# Nanobody design against a Maricaulis RelE/ParE family toxin

The target is a RelE/ParE family toxin from a type II toxin-antitoxin system of Maricaulis, possibly one domain of the full protein. Its site combined a largely hydrophobic helical surface with the N-terminal loop and strand.

Target sequence: MSRPLVQQKAADADLLAAVDYYVLEAGEPVALRFVEAFGAACNHIAEWPETGSSRFGADLGLPGLRHWRIEGFPYAVFYIAHADQIDIWRVLHLGSDIPAWMIDP

Starting nanobody (VHH): QVQLQESGGGLVMTGGSLRLSCAVSGRTLLVMDIAWFRQAPGKEREFVSGMKWSDGTTYSADSVKDRFTISRDKTKNTVYLQMNSLKPEDTAVYYCAASTRVIINDPGDPENYNYWGQGTQVTVSS

Here is the predicted structure of the unmutated complex.
């Protein structure tokens, strides 16, 4: 049985902001596609948590930090897999200053 | 954010029926799951019935699964709870709850839901 995902408040806020952005800039059909792709990314993480990139973990002093891209969009889900749960930390634009966002959400 | 407003509660005789409504507004694109919970006086809030927003998959607590049905009207962003064969033990405040988070396990855990309505009272008399 897959470990539960525990979505942090910062990730909730990130998701809200991205959806609002796509509604305004591209319309509701694109925003819906983003939400569906986010859900698919979370399902992948729950089943295959070890497959996400660990690119930023060492630089941020956050061992275990991984990310998995949201297909079709320049966003990724950032997470840490623990023995009993997977923490969904952030949903960030990959062109952004990832270290800055991880410290001050 | 997401706002939820319940309606349709009231007083009903044992064996009767009620239909509760939950109007969902705000950033409705973010809703991934929706569920009904209930809380009787002096008891903890308990899961009644839920629905995965994307595909309409439903799940219900064993105590109500043969009597209560959850459904939705996509055109009105409204979720319903049809309650049949009501019993005095169904008396409670009924809450609509929504999650903007992916629920992998345990859709009956209230911690999975980050938006809640104000509740509507259902009273079943003998």
């Amino acid at each position: 049985m897959s470990r539960p995902l525990v979505q942090q408040k910062a990730a909730d806020a990130d998701l809200l902001a991205a959806v609002d952005y796509y509604v305004l800039e591209a319309g509701e059909p694109v925003a819906l596609r983003f939400v569906e792709a986010f859900g698919a990314a979370c399902n992948h993480i729950a089943e295959w948590p070890e497959t996400g990139s660990s690119r930023f973990g060492a630089d941020l002093g956050l061992p275990g930090l991984r990310h998995w891209r949201i297909e079709g969009f320049p966003y990724a889900v950032f997470y840490i897999a623990h023995a009993d749960q997977i923490d969904i930390w952030r949903v960030l634009h990959l062109g952004s200053d990832i270290p800055a966002w991880m410290i001050d959400p | 954010q997401v706002q939820l407003q319940e309606s349709g509660g009231g007083l009903v005789m044992t064996g009767g029926s009620l239909r509760l409504s939950c109007a969902v507004s705000g950033r409705t694109l973010l809703v991934m799951d929706i569920a009904w919970f209930r809380q009787a006086p002096g008891k903890e809030r308990e899961f009644v019935s839920g629905m995965k927003w994307s595909d309409g998959t439903t799940y219900s607590a064993d105590s109500v699964k043969d009597r209560f049905t959850i459904s939705r009207d996509k055109t009105k962003n409204t979720v319903y709870l049809q309650m049949n064969s009501l019993k005095p033990e169904d008396t409670a405040v009924y809450y609509c709850a929504a999650s903007t988070r992916v629920i992998i396990n345990d859709p009956g855990d209230p911690e999975n839901y980050n938006y809640w309505g104000q509740g509507t009272q259902v009273t079943v008399s003998s």

Numbering is sequential along each chain, with no antibody scheme applied. All structures and binding effects here are model predictions, and experiments might show otherwise.

Initially, the nanobody's CDR1 lay along the target helices, from Leu15 to Phe38. Its CDR3 reached the target's N-terminal residues, Asp12, Cys42 and Ala46. Each trial mutated the running best, beginning with the starting nanobody, and was compared with it.

## Leu29Lys

Leu29Lys, in CDR1, was predicted to weaken binding greatly. The leucine had rested against target Glu28 and Leu32, whereas the lysine variant could not be placed reliably. A possible charge pair with Glu28 apparently did not make up for the lost hydrophobic packing.

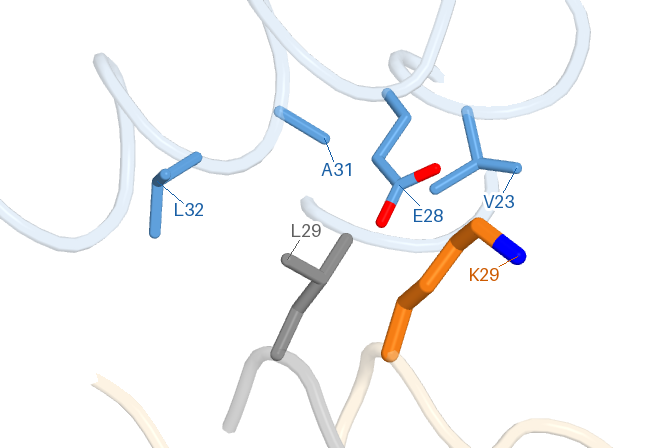
Leu29Lys with target Val23, Glu28, Ala31 and Leu32 (old side chain gray, new one orange, target residues blue). Here and below, any dashes link polar atoms that lie close in one sampled model; some don't hold up in repeat predictions, and the text doesn't count them.

## Leu30Phe

The predicted effect of Leu30Phe was negative. This CDR1 leucine had sat against target Leu15, Leu16 and Val19, and with phenylalanine the binding arrangement became uncertain. The ring is hydrophobic too, but may have been too broad and rigid for the patch.

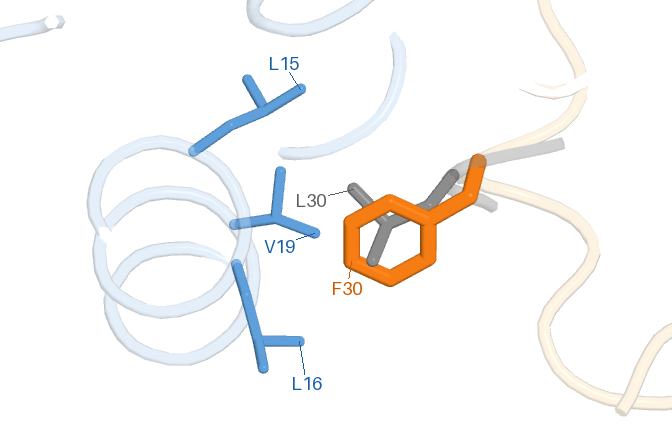
Leu30Phe with target Leu15, Leu16 and Val19.

## Thr100Leu

Thr100Leu made the nanobody less likely to bind, by the model. The CDR3 threonine had only grazed target Gln7 and Leu15, yet the variant lacked a dependable placement. Such marginal contacts do not explain the result.

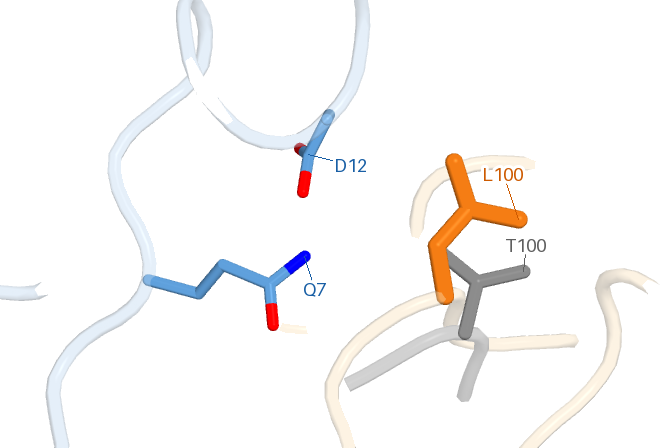
Thr100Leu with target Gln7 and Asp12.

## Leu30Pro

Leu30Pro had a strongly negative predicted effect. No trustworthy complex emerged in place of the leucine's packing on target Leu15, Leu16 and Val19. Proline has little reach and restricts the backbone, so it may have distorted CDR1.

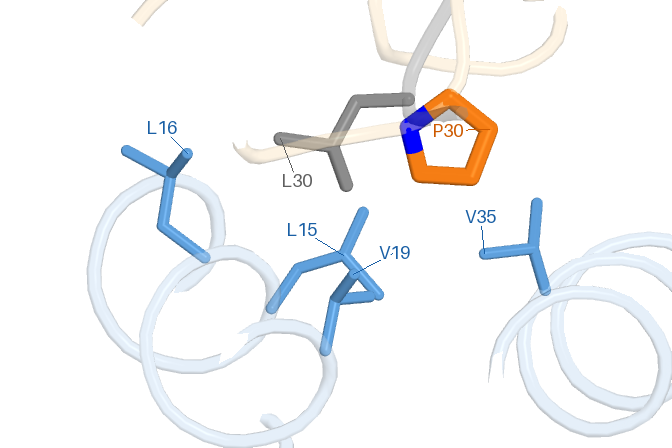
Leu30Pro, laid onto the earlier design's pose, with target Leu15, Leu16, Val19 and Val35.

## Arg101Tyr

Arg101Tyr, in CDR3, was predicted to weaken binding. Arginine had lain against target Gln7 and formed a salt bridge with Asp12. The neutral tyrosine kept only the Gln7 contact, suggesting that the charge mattered. In CDR1, Leu29 gained target Val19, while Arg27 stopped packing on target Asp20 and Leu30 left target Leu15.

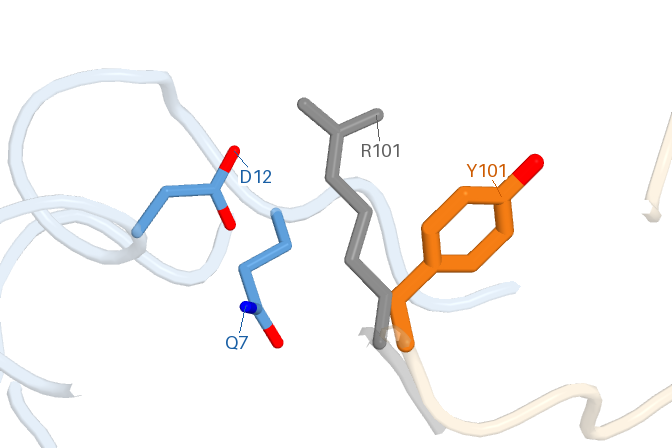
Arg101Tyr with target Gln7 and Asp12.

## Val102Thr

By the model, Val102Thr was far less likely to bind. The CDR3 valine had pressed against target Cys42, and the variant had no clear docking position. Threonine resembles valine in shape but has a hydroxyl in place of a methyl, so polarity was the likely problem.

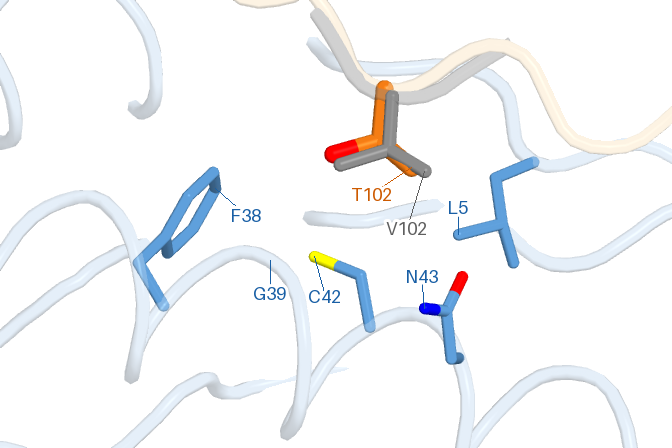
Val102Thr with target Leu5, Phe38, Gly39, Cys42 and Asn43.

## Leu30Met

Leu30Met left predicted binding about the same and was not kept. Methionine covered target Leu15, Leu16 and Val19 as leucine had, presumably because its flexible, nonpolar chain could adapt to them. Elsewhere, nanobody Ser54 met target Glu36, and nanobody Arg27 lost its packing on target Asp20.

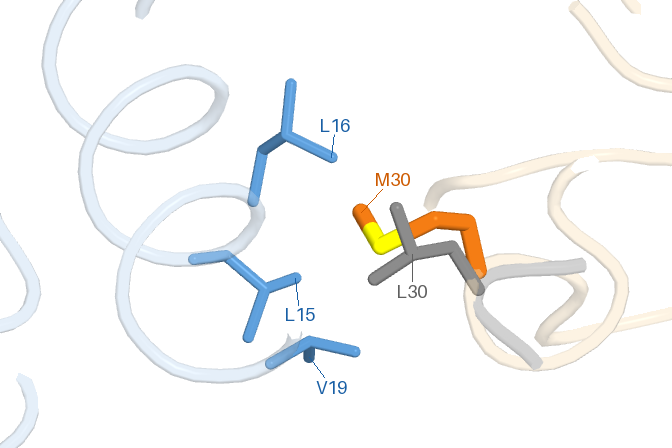
Leu30Met with target Leu15, Leu16 and Val19.

## Arg101Ser

For Arg101Ser, the predicted effect was negative. Like tyrosine, serine still touched target Gln7 but gave up the salt bridge to Asp12, again pointing to the charge. Nanobody Leu29 traded target Glu28 for Val19, Ser54 reached target Gly39, and Arg27 no longer packed against target Asp20.

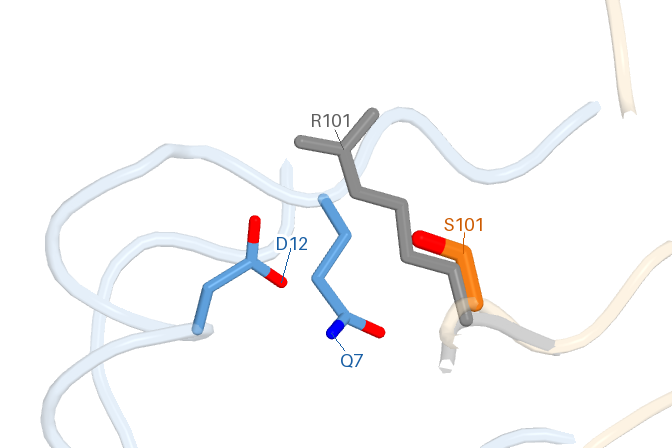
Arg101Ser with target Gln7 and Asp12.

## Met32Phe

Met32Phe, in CDR1, was predicted to strengthen binding and became the running best. Both side chains contacted target Val35 and Phe38, so the gain may reflect a ring covering that hydrophobic surface more fully. Nanobody Leu29 also picked up target Val19. Nanobody Arg27 lost its packing on target Asp20 but kept the salt bridge.

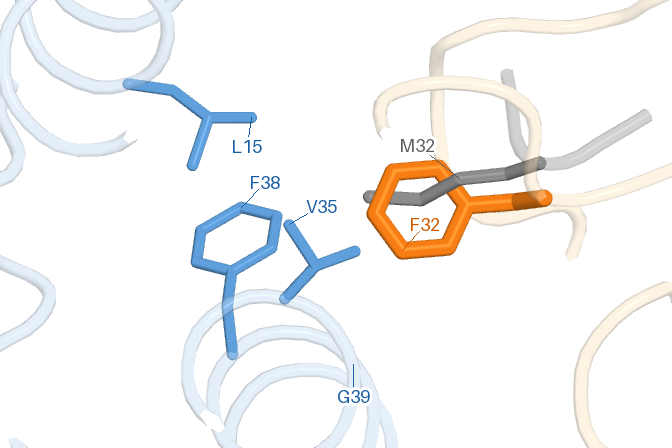
Met32Phe with target Leu15, Val35, Phe38 and Gly39.

## Asn105Asp

Adding Asn105Asp made binding less likely, by the model. The CDR3 asparagine had hydrogen-bonded to the backbone of target Ser2, whereas aspartate rested on target Pro4 without that bond. Aspartate is similar in size but charged, with no side-chain hydrogen-bond donor, which may explain the loss.

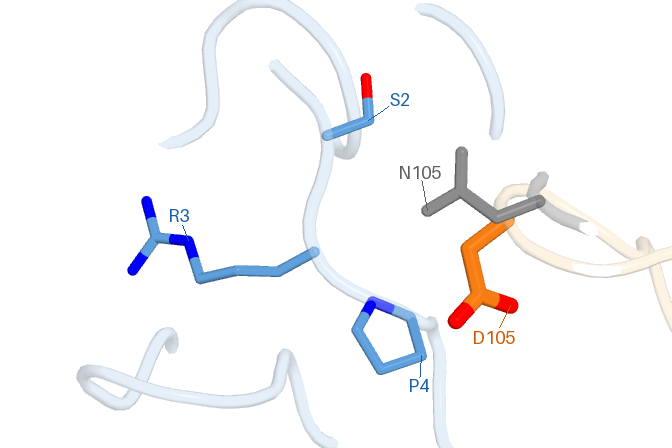
Asn105Asp with target Ser2, Arg3 and Pro4.

## Leu29Gln

Leu29Gln was predicted to weaken binding sharply. In the running best, the leucine lay against target Val19 and Leu32, and the glutamine variant yielded no convincing complex. Since a neutral amide fared poorly just as lysine had, the position probably needed hydrophobic character.

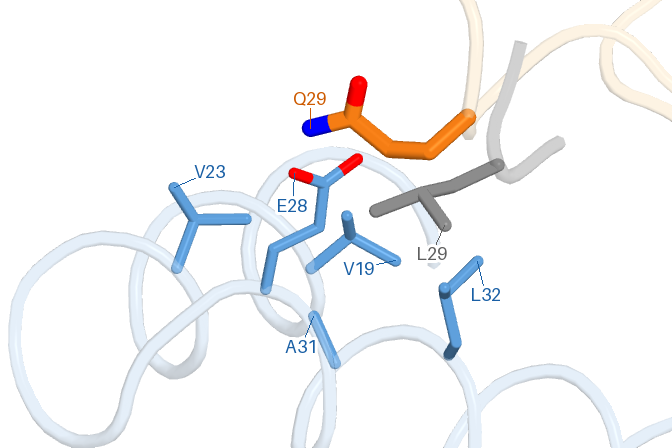
Leu29Gln with target Val19, Val23, Glu28, Ala31 and Leu32.

## Ser54Arg

The predicted effect of Ser54Arg was positive, and it joined Met32Phe in the running best. This CDR2 serine had made no consistent contact, while arginine reached target Leu32. No salt bridge appeared, so the benefit plausibly came from the long side chain lying against the leucine.

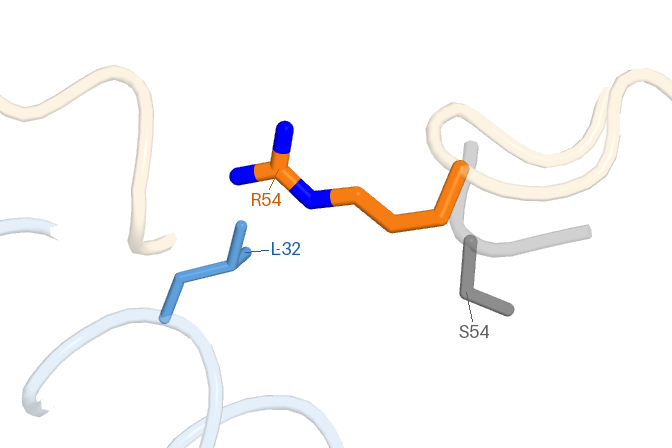
Ser54Arg with target Leu32.

## Arg101Leu

Arg101Leu was much less likely to bind, by the model. Leucine lost both the packing on target Gln7 and the salt bridge, merely brushing Asp12. Nanobody Val102 gained target Phe38, while Leu29 lost target Val19. Unlike tyrosine and serine, leucine kept neither of the arginine's interactions, which may account for the larger drop, although the running best had also changed.

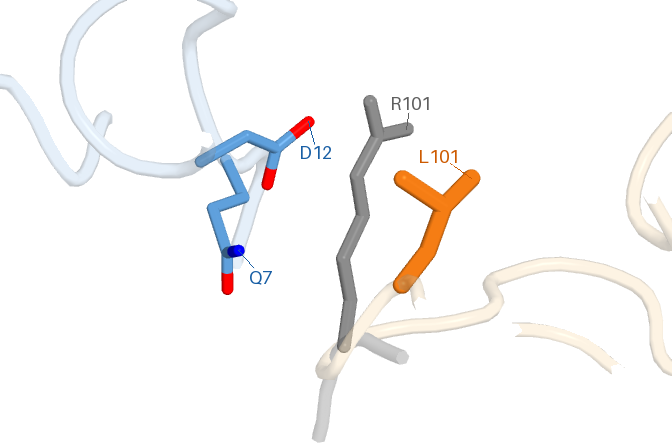
Arg101Leu with target Gln7 and Asp12.

## Arg27Asn

A large negative effect was predicted for Arg27Asn. The CDR1 arginine had packed against target Leu16 and paired with Asp20, and without it the nanobody's position was unresolved. Shorter and uncharged, asparagine probably could fill neither role.

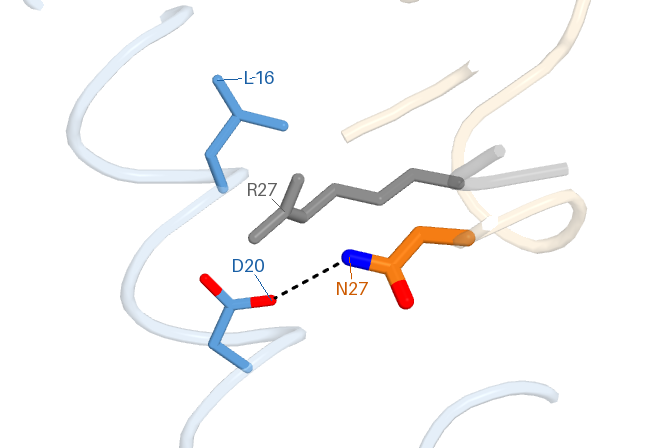
Arg27Asn with target Leu16 and Asp20.

## Ile104Tyr

Ile104Tyr, in CDR3, was predicted to weaken binding substantially. Isoleucine had fitted against target Leu5 and Ala46. Tyrosine touched Leu5 and Cys42 and hydrogen-bonded to Gln7, but the nanobody shifted. Its Leu29 left target Val19, Leu30 left target Leu15, and Asn105 lost the bond to target Ser2. Accommodating the larger ring seemed to cost more than the new hydrogen bond supplied.

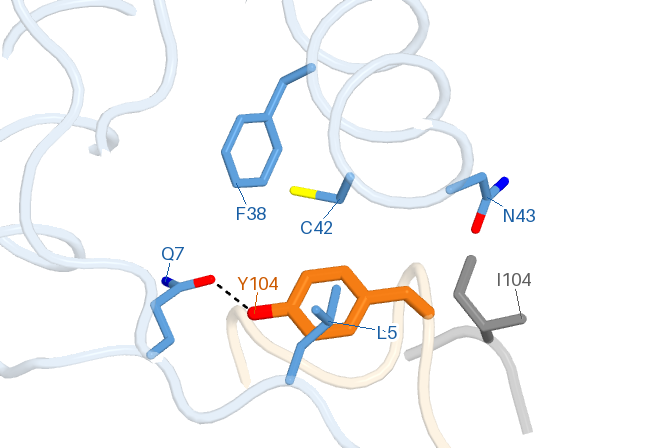
Ile104Tyr, with the old binder laid onto the new pose, beside target Leu5, Gln7, Phe38, Cys42 and Asn43.

## Asn105Pro

With Asn105Pro, the modelled likelihood of binding fell steeply. Asparagine had touched target Met1 and bonded to the Ser2 backbone. Proline made no lasting contact, and the nanobody docked differently. As with aspartate, the hydrogen bond was gone, and proline may also have reshaped CDR3.

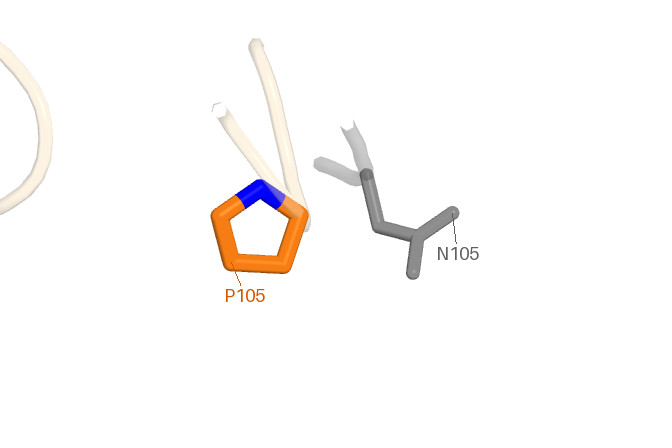
Asn105Pro, with the old binder laid onto the new pose and no target residue close enough to draw.

## Phe32Ser

Phe32Ser had a strongly negative predicted effect. The ring had covered target Val35 and Phe38, and the serine variant could not be docked with confidence. A small polar residue presumably left that surface unfilled, consistent with phenylalanine having outperformed methionine.

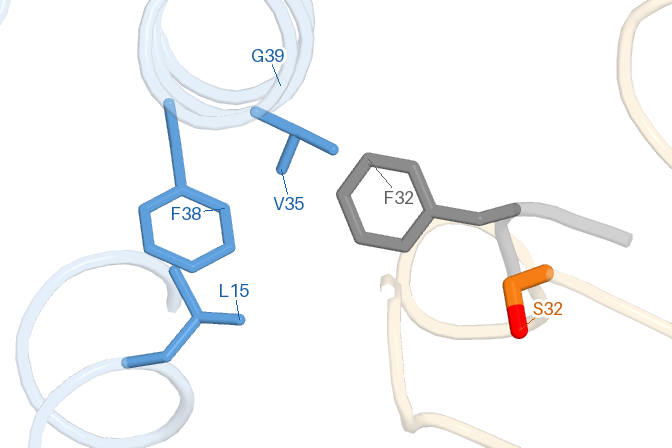
Phe32Ser with target Leu15, Val35, Phe38 and Gly39.

## Leu30Val

Leu30Val was essentially neutral for predicted binding and was not carried forward. In the running best, leucine contacted target Leu15 and Val19, and valine touched both plus Leu16. Together with the methionine result, this suggested that the patch accepted several aliphatic shapes, though not a rigid ring.

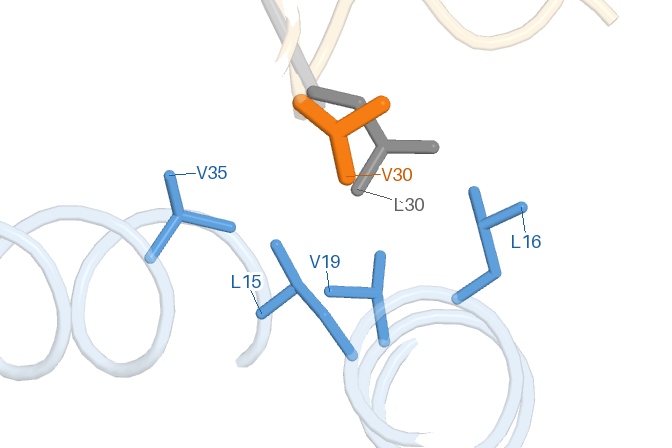
Leu30Val with target Leu15, Leu16, Val19 and Val35.

## The final design

The best design overall was Met32Phe/Ser54Arg. By the model, it was far more likely to bind than the starting nanobody, although confidence in its interface was only moderate.

Final sequence: QVQLQESGGGLVMTGGSLRLSCAVSGRTLLVFDIAWFRQAPGKEREFVSGMKWRDGTTYSADSVKDRFTISRDKTKNTVYLQMNSLKPEDTAVYYCAASTRVIINDPGDPENYNYWGQGTQVTVSS

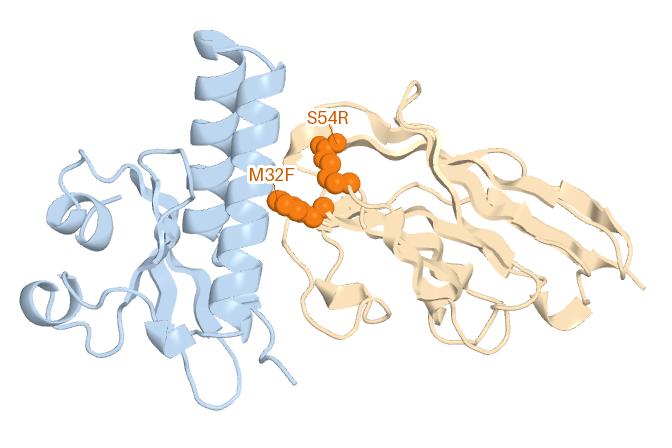
The final complex, with the target pale blue, the nanobody pale orange and the Met32Phe/Ser54Arg side chains as orange spheres.

## What the target wants from a binder

The predictions favored hydrophobic side chains along the target helices. Nanobody position 32 did best with phenylalanine against target Val35 and Phe38, and position 29 with leucine against target Val19 and Leu32. Position 30 accepted leucine, methionine or valine near target Leu15 and Val19. In CDR3, valine at 102 suited target Cys42, and isoleucine at 104 suited target Leu5 and Ala46.

Around that core, the model preferred arginines at nanobody positions 27 and 101, paired with target Asp20 and Asp12 respectively. It also favored arginine at 54, reaching target Leu32, and asparagine at 105, bonded to the target's Ser2 backbone.

The predictions argued against polar residues at nanobody positions 29, 32 and 102, aromatic rings at 30 and 104, proline at 30 and 105, aspartate at 105, leucine at 100, and giving up either salt bridge.